# Reading a minibinder interface on a clostridial sporulation protein

A tyrosine on one strand of a sporulation protein from Clostridia lies against two helices of a 75-residue minibinder. That protein is our target, and the surface around the tyrosine is the binding site. Nothing here has been tested at the bench: the structures and all effects on binding are a model's predictions.

Target sequence: MLGAAIVTVTGRGEAVISNYKGILEYEDSFIRVQTKTCRIRITGVRLAIDYYTNEEMKITGSIDTIEYEN

Starting binder: SFKETLDSLEAEVDSIEVSEPELRRFKKLVKDLVAQARIELANTSSERLMRKMIAVLEAQLRELIRMAKSDKGLN

Here is the predicted structure of the unmutated complex.
Amino acid sequence: MLGAAIVTVTGRGEAVISNYKGILEYEDSFIRVQTKTCRIRITGVRLAIDYYTNEEMKITGSIDTIEYEN
Amino acid sequence: SFKETLDSLEAEVDSIEVSEPELRRFKKLVKDLVAQARIELANTSSERLMRKMIAVLEAQLRELIRMAKSDKGLN
């Protein structure tokens, strides 16, 4: 189970998600990300994915919530 | 098709010459975006998601092109 998902939040304007498996939904107010063990739901306003690689993705905007689902 | 779009974008990235270390890292990032977008294309049936992901890629490519032109103009 190496490589747990890591979420690094800077203020309310930026979140970096490492060790994700895929992007499930991408909307201005809602982004859902699949990880190995759970799904991560991010809600907010004017959310955007700044970049995505096989190692991490960076989300910007006004973040309201970050929730773990399963 | 999204595959043809990704093929075209990858070719465009590969054609951009950059010498500055920061720009070379940025070019690598954009190539990594193409690679990840290809993986997502194989894993999703959502046309909407693919269009949004390609838009991210195109925005980063546009920025790379802008910075590469500035770099050549200054040396």

The tyrosine is the target's Tyr52. The binder's second helix covers it along with the neighboring Tyr51 and Thr53, while the third helix also reaches the target's Ile23, Tyr26, Glu27, Ile49 and Asp50. Each design below is made from, and compared with, the best binder so far, called the reference. Mutations are always in the binder.

## Glu20 to Asp

Does it matter if Glu20, in a loop, is shortened to Asp? The design is a poorer predicted binder, so the starting sequence remains the reference. Neither side chain keeps hold of the target, but the binder's Gln60 loses a hydrogen bond to the target's Asp50. That loss may account for the result, though its link to the loop is unclear.

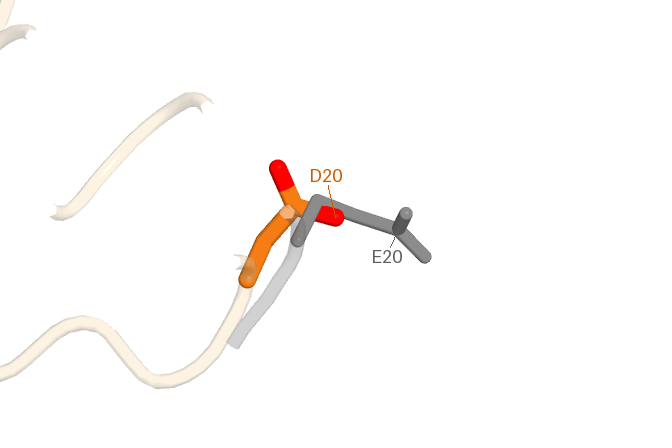
Glu20 to Asp, with the old side chain gray and the new one orange; target residues, blue in these close-ups, are too distant to appear here. The close-ups each come from a single predicted structure, whose polar contacts are dashed; the description keeps to bonds found in a majority of the models.

## Lys52 to Leu

What happens when Lys52, on the third helix, becomes Leu? Computed binding goes down sharply. The lysine rests against the target's Tyr26, whereas the leucine design cannot be placed reliably on the target. Lysine can lay a flexible chain along a ring and leave its charge in water, which a shorter, branched leucine may be unable to imitate.

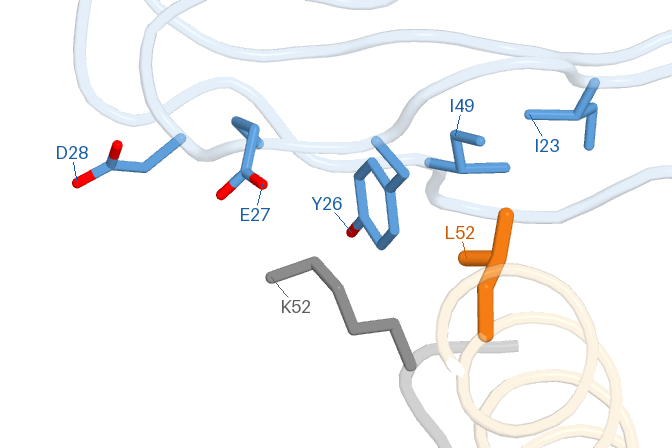
Lys52 to Leu, near the target's Ile23, Tyr26, Glu27 and Ile49.

## Val56 to Phe

How does the third helix take Phe in place of Val56? The mutation is predicted to be very harmful. Valine nestles among the target's Tyr26, Ile49 and Tyr52, and with phenylalanine no trustworthy complex emerges. Both are hydrophobic, so the likely problem is a ring too large for the space.

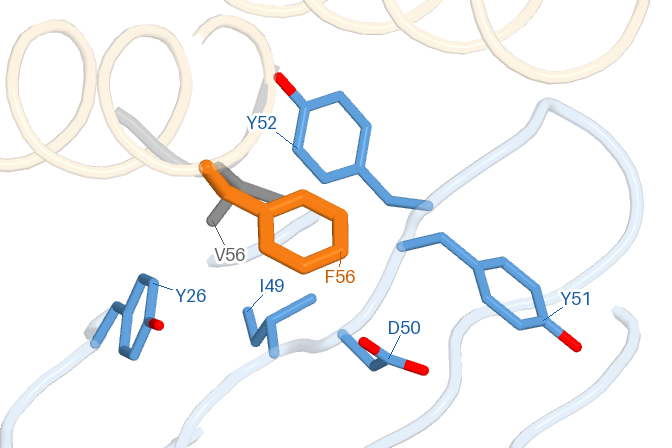
Val56 to Phe, laid onto the earlier design's pose, with the target's Tyr26, Ile49 and Tyr52.

## Gln36 to Arg and Met53 to Leu

What if Gln36 on the second helix becomes Arg while Met53 on the third becomes Leu? The pair is predicted to strengthen binding greatly, and this design becomes the reference.

Glutamine touches the target's Tyr52 and Thr53. Arginine keeps both, extends to Tyr20 and Asn54, and donates a hydrogen bond to the backbone of Lys21. Leucine does what methionine did, lying against the target's Ile23 and Tyr52 with a backbone hydrogen bond to the latter. Elsewhere, the binder's Glu40 meets the target's Ile23, its Val56 parts from the target's Ile49, and its Asp32 nears the like-charged target residue Glu55. Arginine's reach is a tempting explanation, but the mutations arrive together and neither can be credited alone.

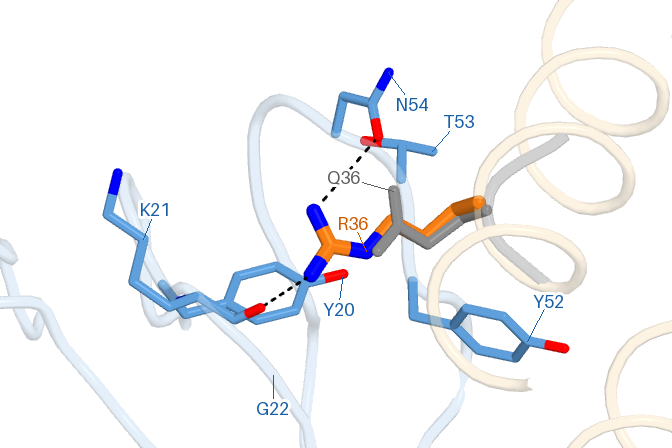
Gln36 to Arg, with the target's Tyr20, Lys21, Tyr52, Thr53 and Asn54.

## Arg48 to Lys and Leu53 to Arg

What comes of changing Arg48 to Lys and Leu53 to Arg, both on the third helix? The result is a far poorer predicted binder. In the reference, Arg48 forms a salt bridge with the target's Glu27, and Leu53 covers the target's Ile23 and Tyr52. The new design has no dependable placement. Burying a charge at position 53 could be costly, and lysine could bridge less well, but the effects cannot be separated.

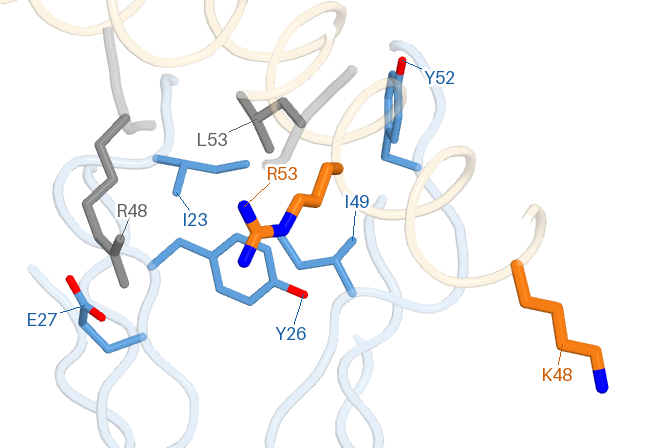
Leu53 to Arg and Arg48 to Lys, with the target's Ile23, Glu27 and Tyr52.

## Glu40 to Ser and Lys52 to Tyr

Where does Glu40 to Ser, on the second helix, lead when paired with Lys52 to Tyr? It is expected to reduce affinity greatly. Serine keeps the hydrogen bond to the backbone of the target's Ile23 but gives up glutamate's packing against Gly22 and Ile23. The new tyrosine touches the target's Ile49 and Tyr52 as well as Tyr26. The whole binder shifts, and its Leu33 leaves the target's Tyr51, so the ring's added contacts may come at the expense of the wider fit.

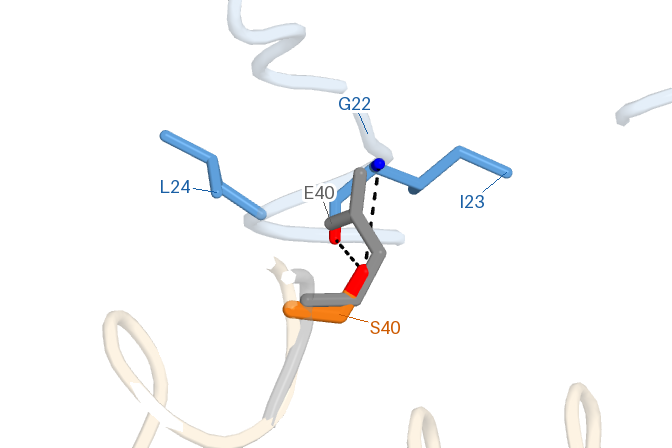
Glu40 to Ser, with the old binder laid onto the new pose beside the target's Gly22, Ile23 and Leu24.

## Leu33 to Ile

Does exchanging Leu33, on the second helix, for its isomer Ile make a difference? Computed binding falls steeply. Leucine spans the target's Tyr51 and Tyr52, while isoleucine reaches only Tyr52. The binder's Ala37 also loses that tyrosine, although its Leu49 gains the target's Leu24 and Glu25. Isoleucine branches closer to the backbone, which suggests that shape matters here as well as hydrophobicity.

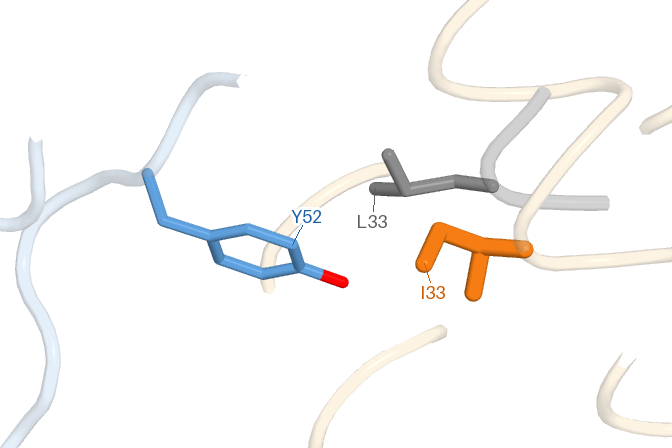
Leu33 to Ile, with the old binder laid onto the new pose beside the target's Tyr52.

## Glu47 to Asp

What does shortening Glu47 to Asp do on the third helix? Predicted binding is about the same, and the reference stands. Neither acid has a lasting contact with the target. The binder's Val56 regains the target's Ile49, to no evident benefit.

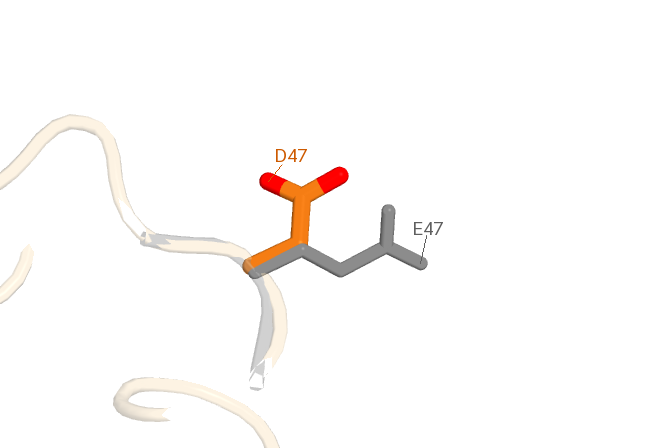
Glu47 to Asp, with no target residue near enough to draw.

## Arg24 to Ile

And if Arg24, on the second helix, trades its charge for a hydrophobic Ile? The mutation is predicted to be harmless but no help, and it is not kept. Neither side chain engages the target steadily, which probably explains the tolerance. Again the binder's Val56 picks up the target's Ile49.

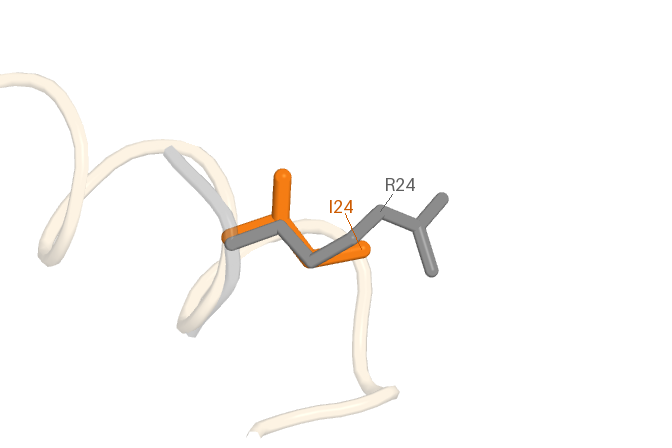
Arg24 to Ile, with no target residue within drawing range.

## Asp32 to Phe

How does the design fare with Phe replacing Asp32 on the second helix? The change is predicted to weaken binding severely. Both residues lean on the target's Thr53, and phenylalanine removes a negative charge from near the target's Glu55, so the contacts do not explain the loss. Perhaps this spot is too exposed to suit a large nonpolar ring.

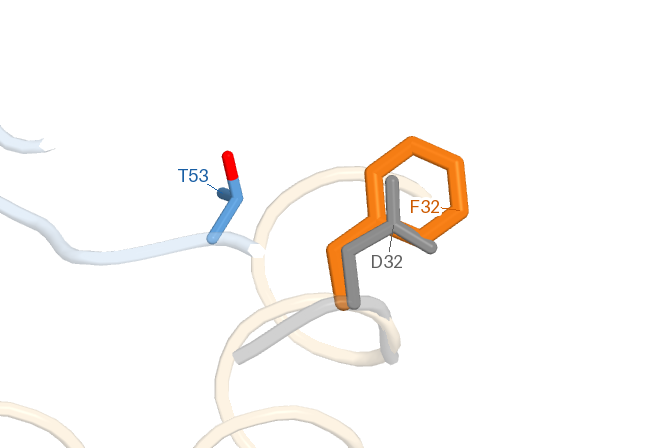
Asp32 to Phe, beside the target's Thr53.

## Phe26 to Lys

What follows when Phe26, on the second helix, becomes Lys? Computed binding goes up, and this design is the new reference, carrying Lys26 along with Arg36 and Leu53. Neither residue at position 26 stays in touch with the target. The binder's Val56 recovers the target's Ile49, but it also does so in designs that show no gain. The contacts leave this improvement unexplained.

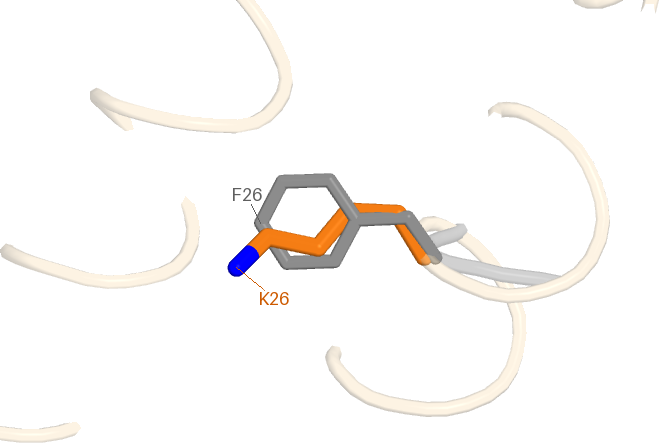
Phe26 to Lys, with no target residue close enough to show.

## Leu33 to Phe

What is the effect of an aromatic Phe in place of Leu33? This is a much poorer predicted binder. The ring keeps the target's Tyr52 but exchanges Tyr51 for Ile49. The binder's Arg36 and Glu40 gain hydrogen bonds to the target's Tyr52 while losing their packing on its Tyr20 and Ile23, respectively. As with isoleucine, position 33 loses the target's Tyr51 and the binder's Ala37 loses the target's Tyr52, so leucine seems to fit this pair of rings particularly well.

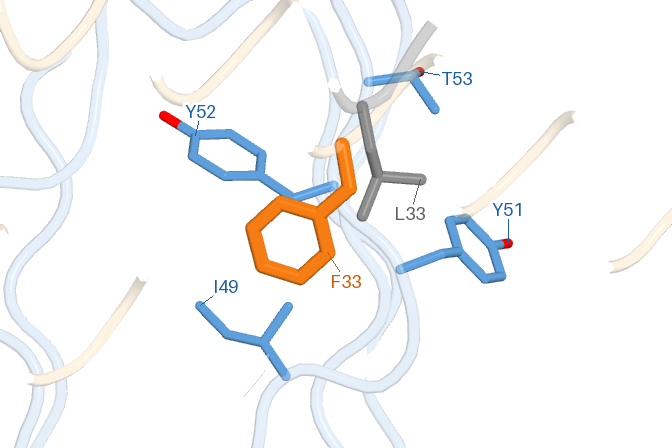
Leu33 to Phe, with the target's Ile49, Tyr51, Tyr52 and Thr53.

## Leu33 to Ile and Lys52 to Tyr

How do Leu33 to Ile and Lys52 to Tyr behave together? They are expected to reduce affinity by a wide margin. The original residues cover the target's Tyr51, Tyr52 and Tyr26, but the new complex is too uncertain for its contacts to be read. Isoleucine alone is already predicted to be very harmful, and tyrosine evidently does not rescue it.

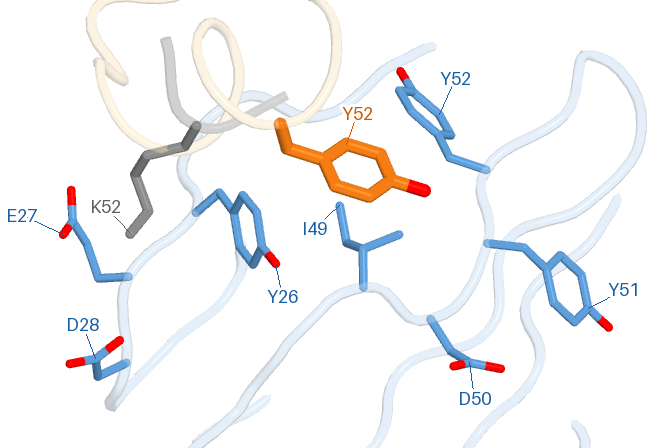
Lys52 to Tyr, with target residues including Tyr26, Glu27, Ile49 and Tyr52.

## Arg36 to Met and Ile39 to Asn

What about Arg36 to Met with Ile39 to Asn, both on the second helix? Computed binding goes down. Methionine lies against the same target residues as arginine but cannot donate the hydrogen bond to the backbone of Lys21. Position 39 only grazes the target, at Asn54 before and Lys21 after, and the binder's Val56 slips off the target's Ile49. The missing hydrogen bond is a plausible cause, though this pair does not isolate it.

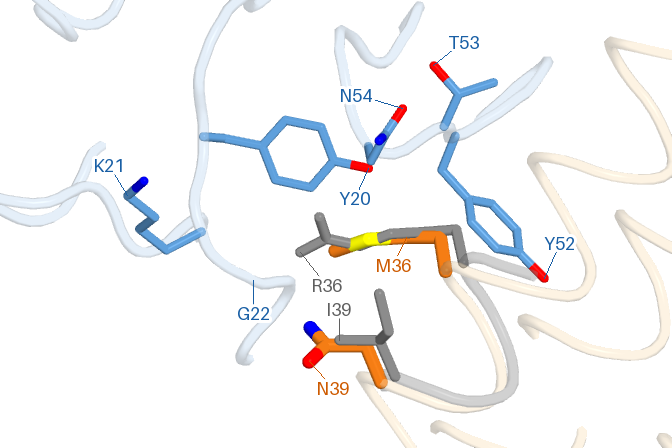
Arg36 to Met and Ile39 to Asn, with the target's Tyr20, Lys21, Tyr52 and Asn54.

## Arg36 to Lys and Leu53 to Phe

Which way does the prediction move when Arg36 becomes Lys and Leu53 becomes Phe? Together they are predicted to weaken binding greatly. Each keeps its predecessor's contacts, and the binder's Lys52 even gains a hydrogen bond to the target's Tyr26 backbone and a salt bridge with Glu27. However, the binder's Glu40 loses its hold on the target's Gly22 and Ile23, hydrogen bond included. The damage may therefore fall on a neighbor, with either mutation possibly responsible.

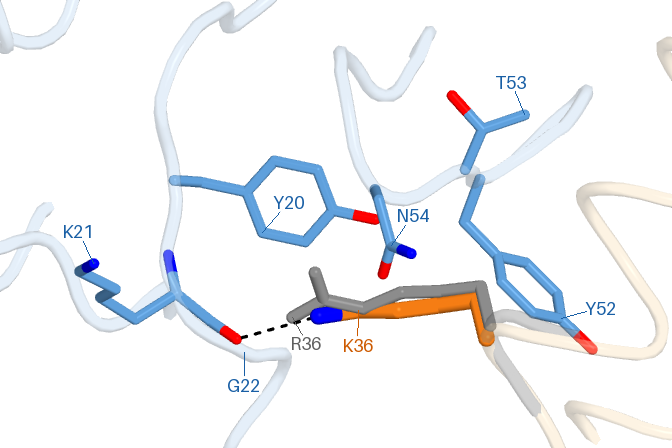
Arg36 to Lys, with the target's Tyr20, Lys21, Gly22 and Tyr52.

## Glu47 to Asp alongside Lys26

Does Glu47 to Asp act differently now that the binder carries Lys26? Computed binding is again essentially unchanged, and the mutation is left out. As before, neither acid settles against the target.

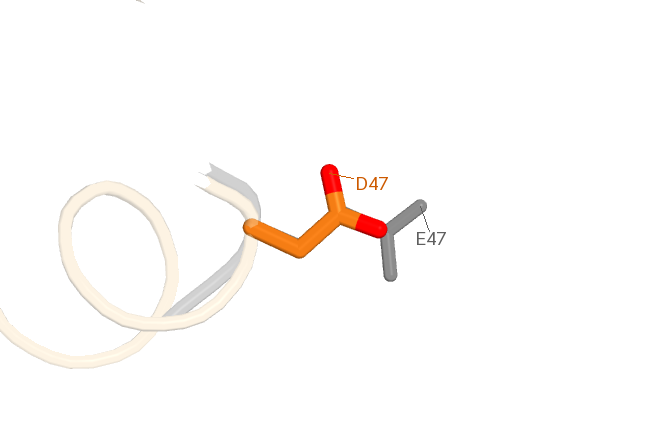
Glu47 to Asp, with the target too distant to be drawn.

## The resulting binder

The best design overall combines Phe26 to Lys, Gln36 to Arg and Met53 to Leu. It is a far better predicted binder than the start, and its interface is modelled with confidence.

Final binder: SFKETLDSLEAEVDSIEVSEPELRRKKKLVKDLVARARIELANTSSERLMRKLIAVLEAQLRELIRMAKSDKGLN

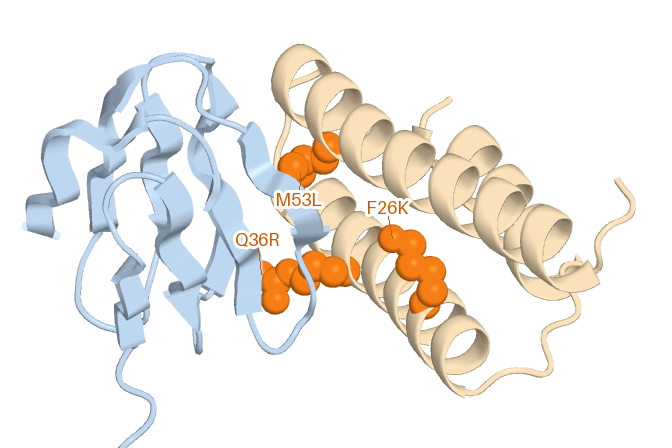
The whole final complex, with the target pale blue, the binder pale orange and the side chains that differ from the start as orange spheres.

## What the target wants

The predictions favor compact hydrophobic side chains around the target's Tyr52, supplied by the binder's Leu33, Ala37, Leu53 and Val56. On either side, the binder's Leu29 covers the target's Tyr51, and its Leu49 covers the target's Ile23.

Around this core they favor long polar side chains. The binder's Arg36 and Glu40 both pack and form hydrogen bonds, to the target's backbone at Lys21 and Ile23 respectively. The binder's Lys52 lies on the target's Tyr26, its Arg48 pairs with the target's Glu27, and its Gln60 bonds to the target's Asp50.

The predictions argue against Ile or Phe at binder position 33, Phe at 32 or 56, and Leu at 52. Met or Lys at 36, Ser at 40, Lys at 48, Tyr at 52 and Arg or Phe at 53 are also suspect, though seen only in paired mutations. Away from the interface, positions 24 and 47 tolerate the changes tried, while Glu at 20 and Lys at 26 are preferred for reasons the contacts leave open.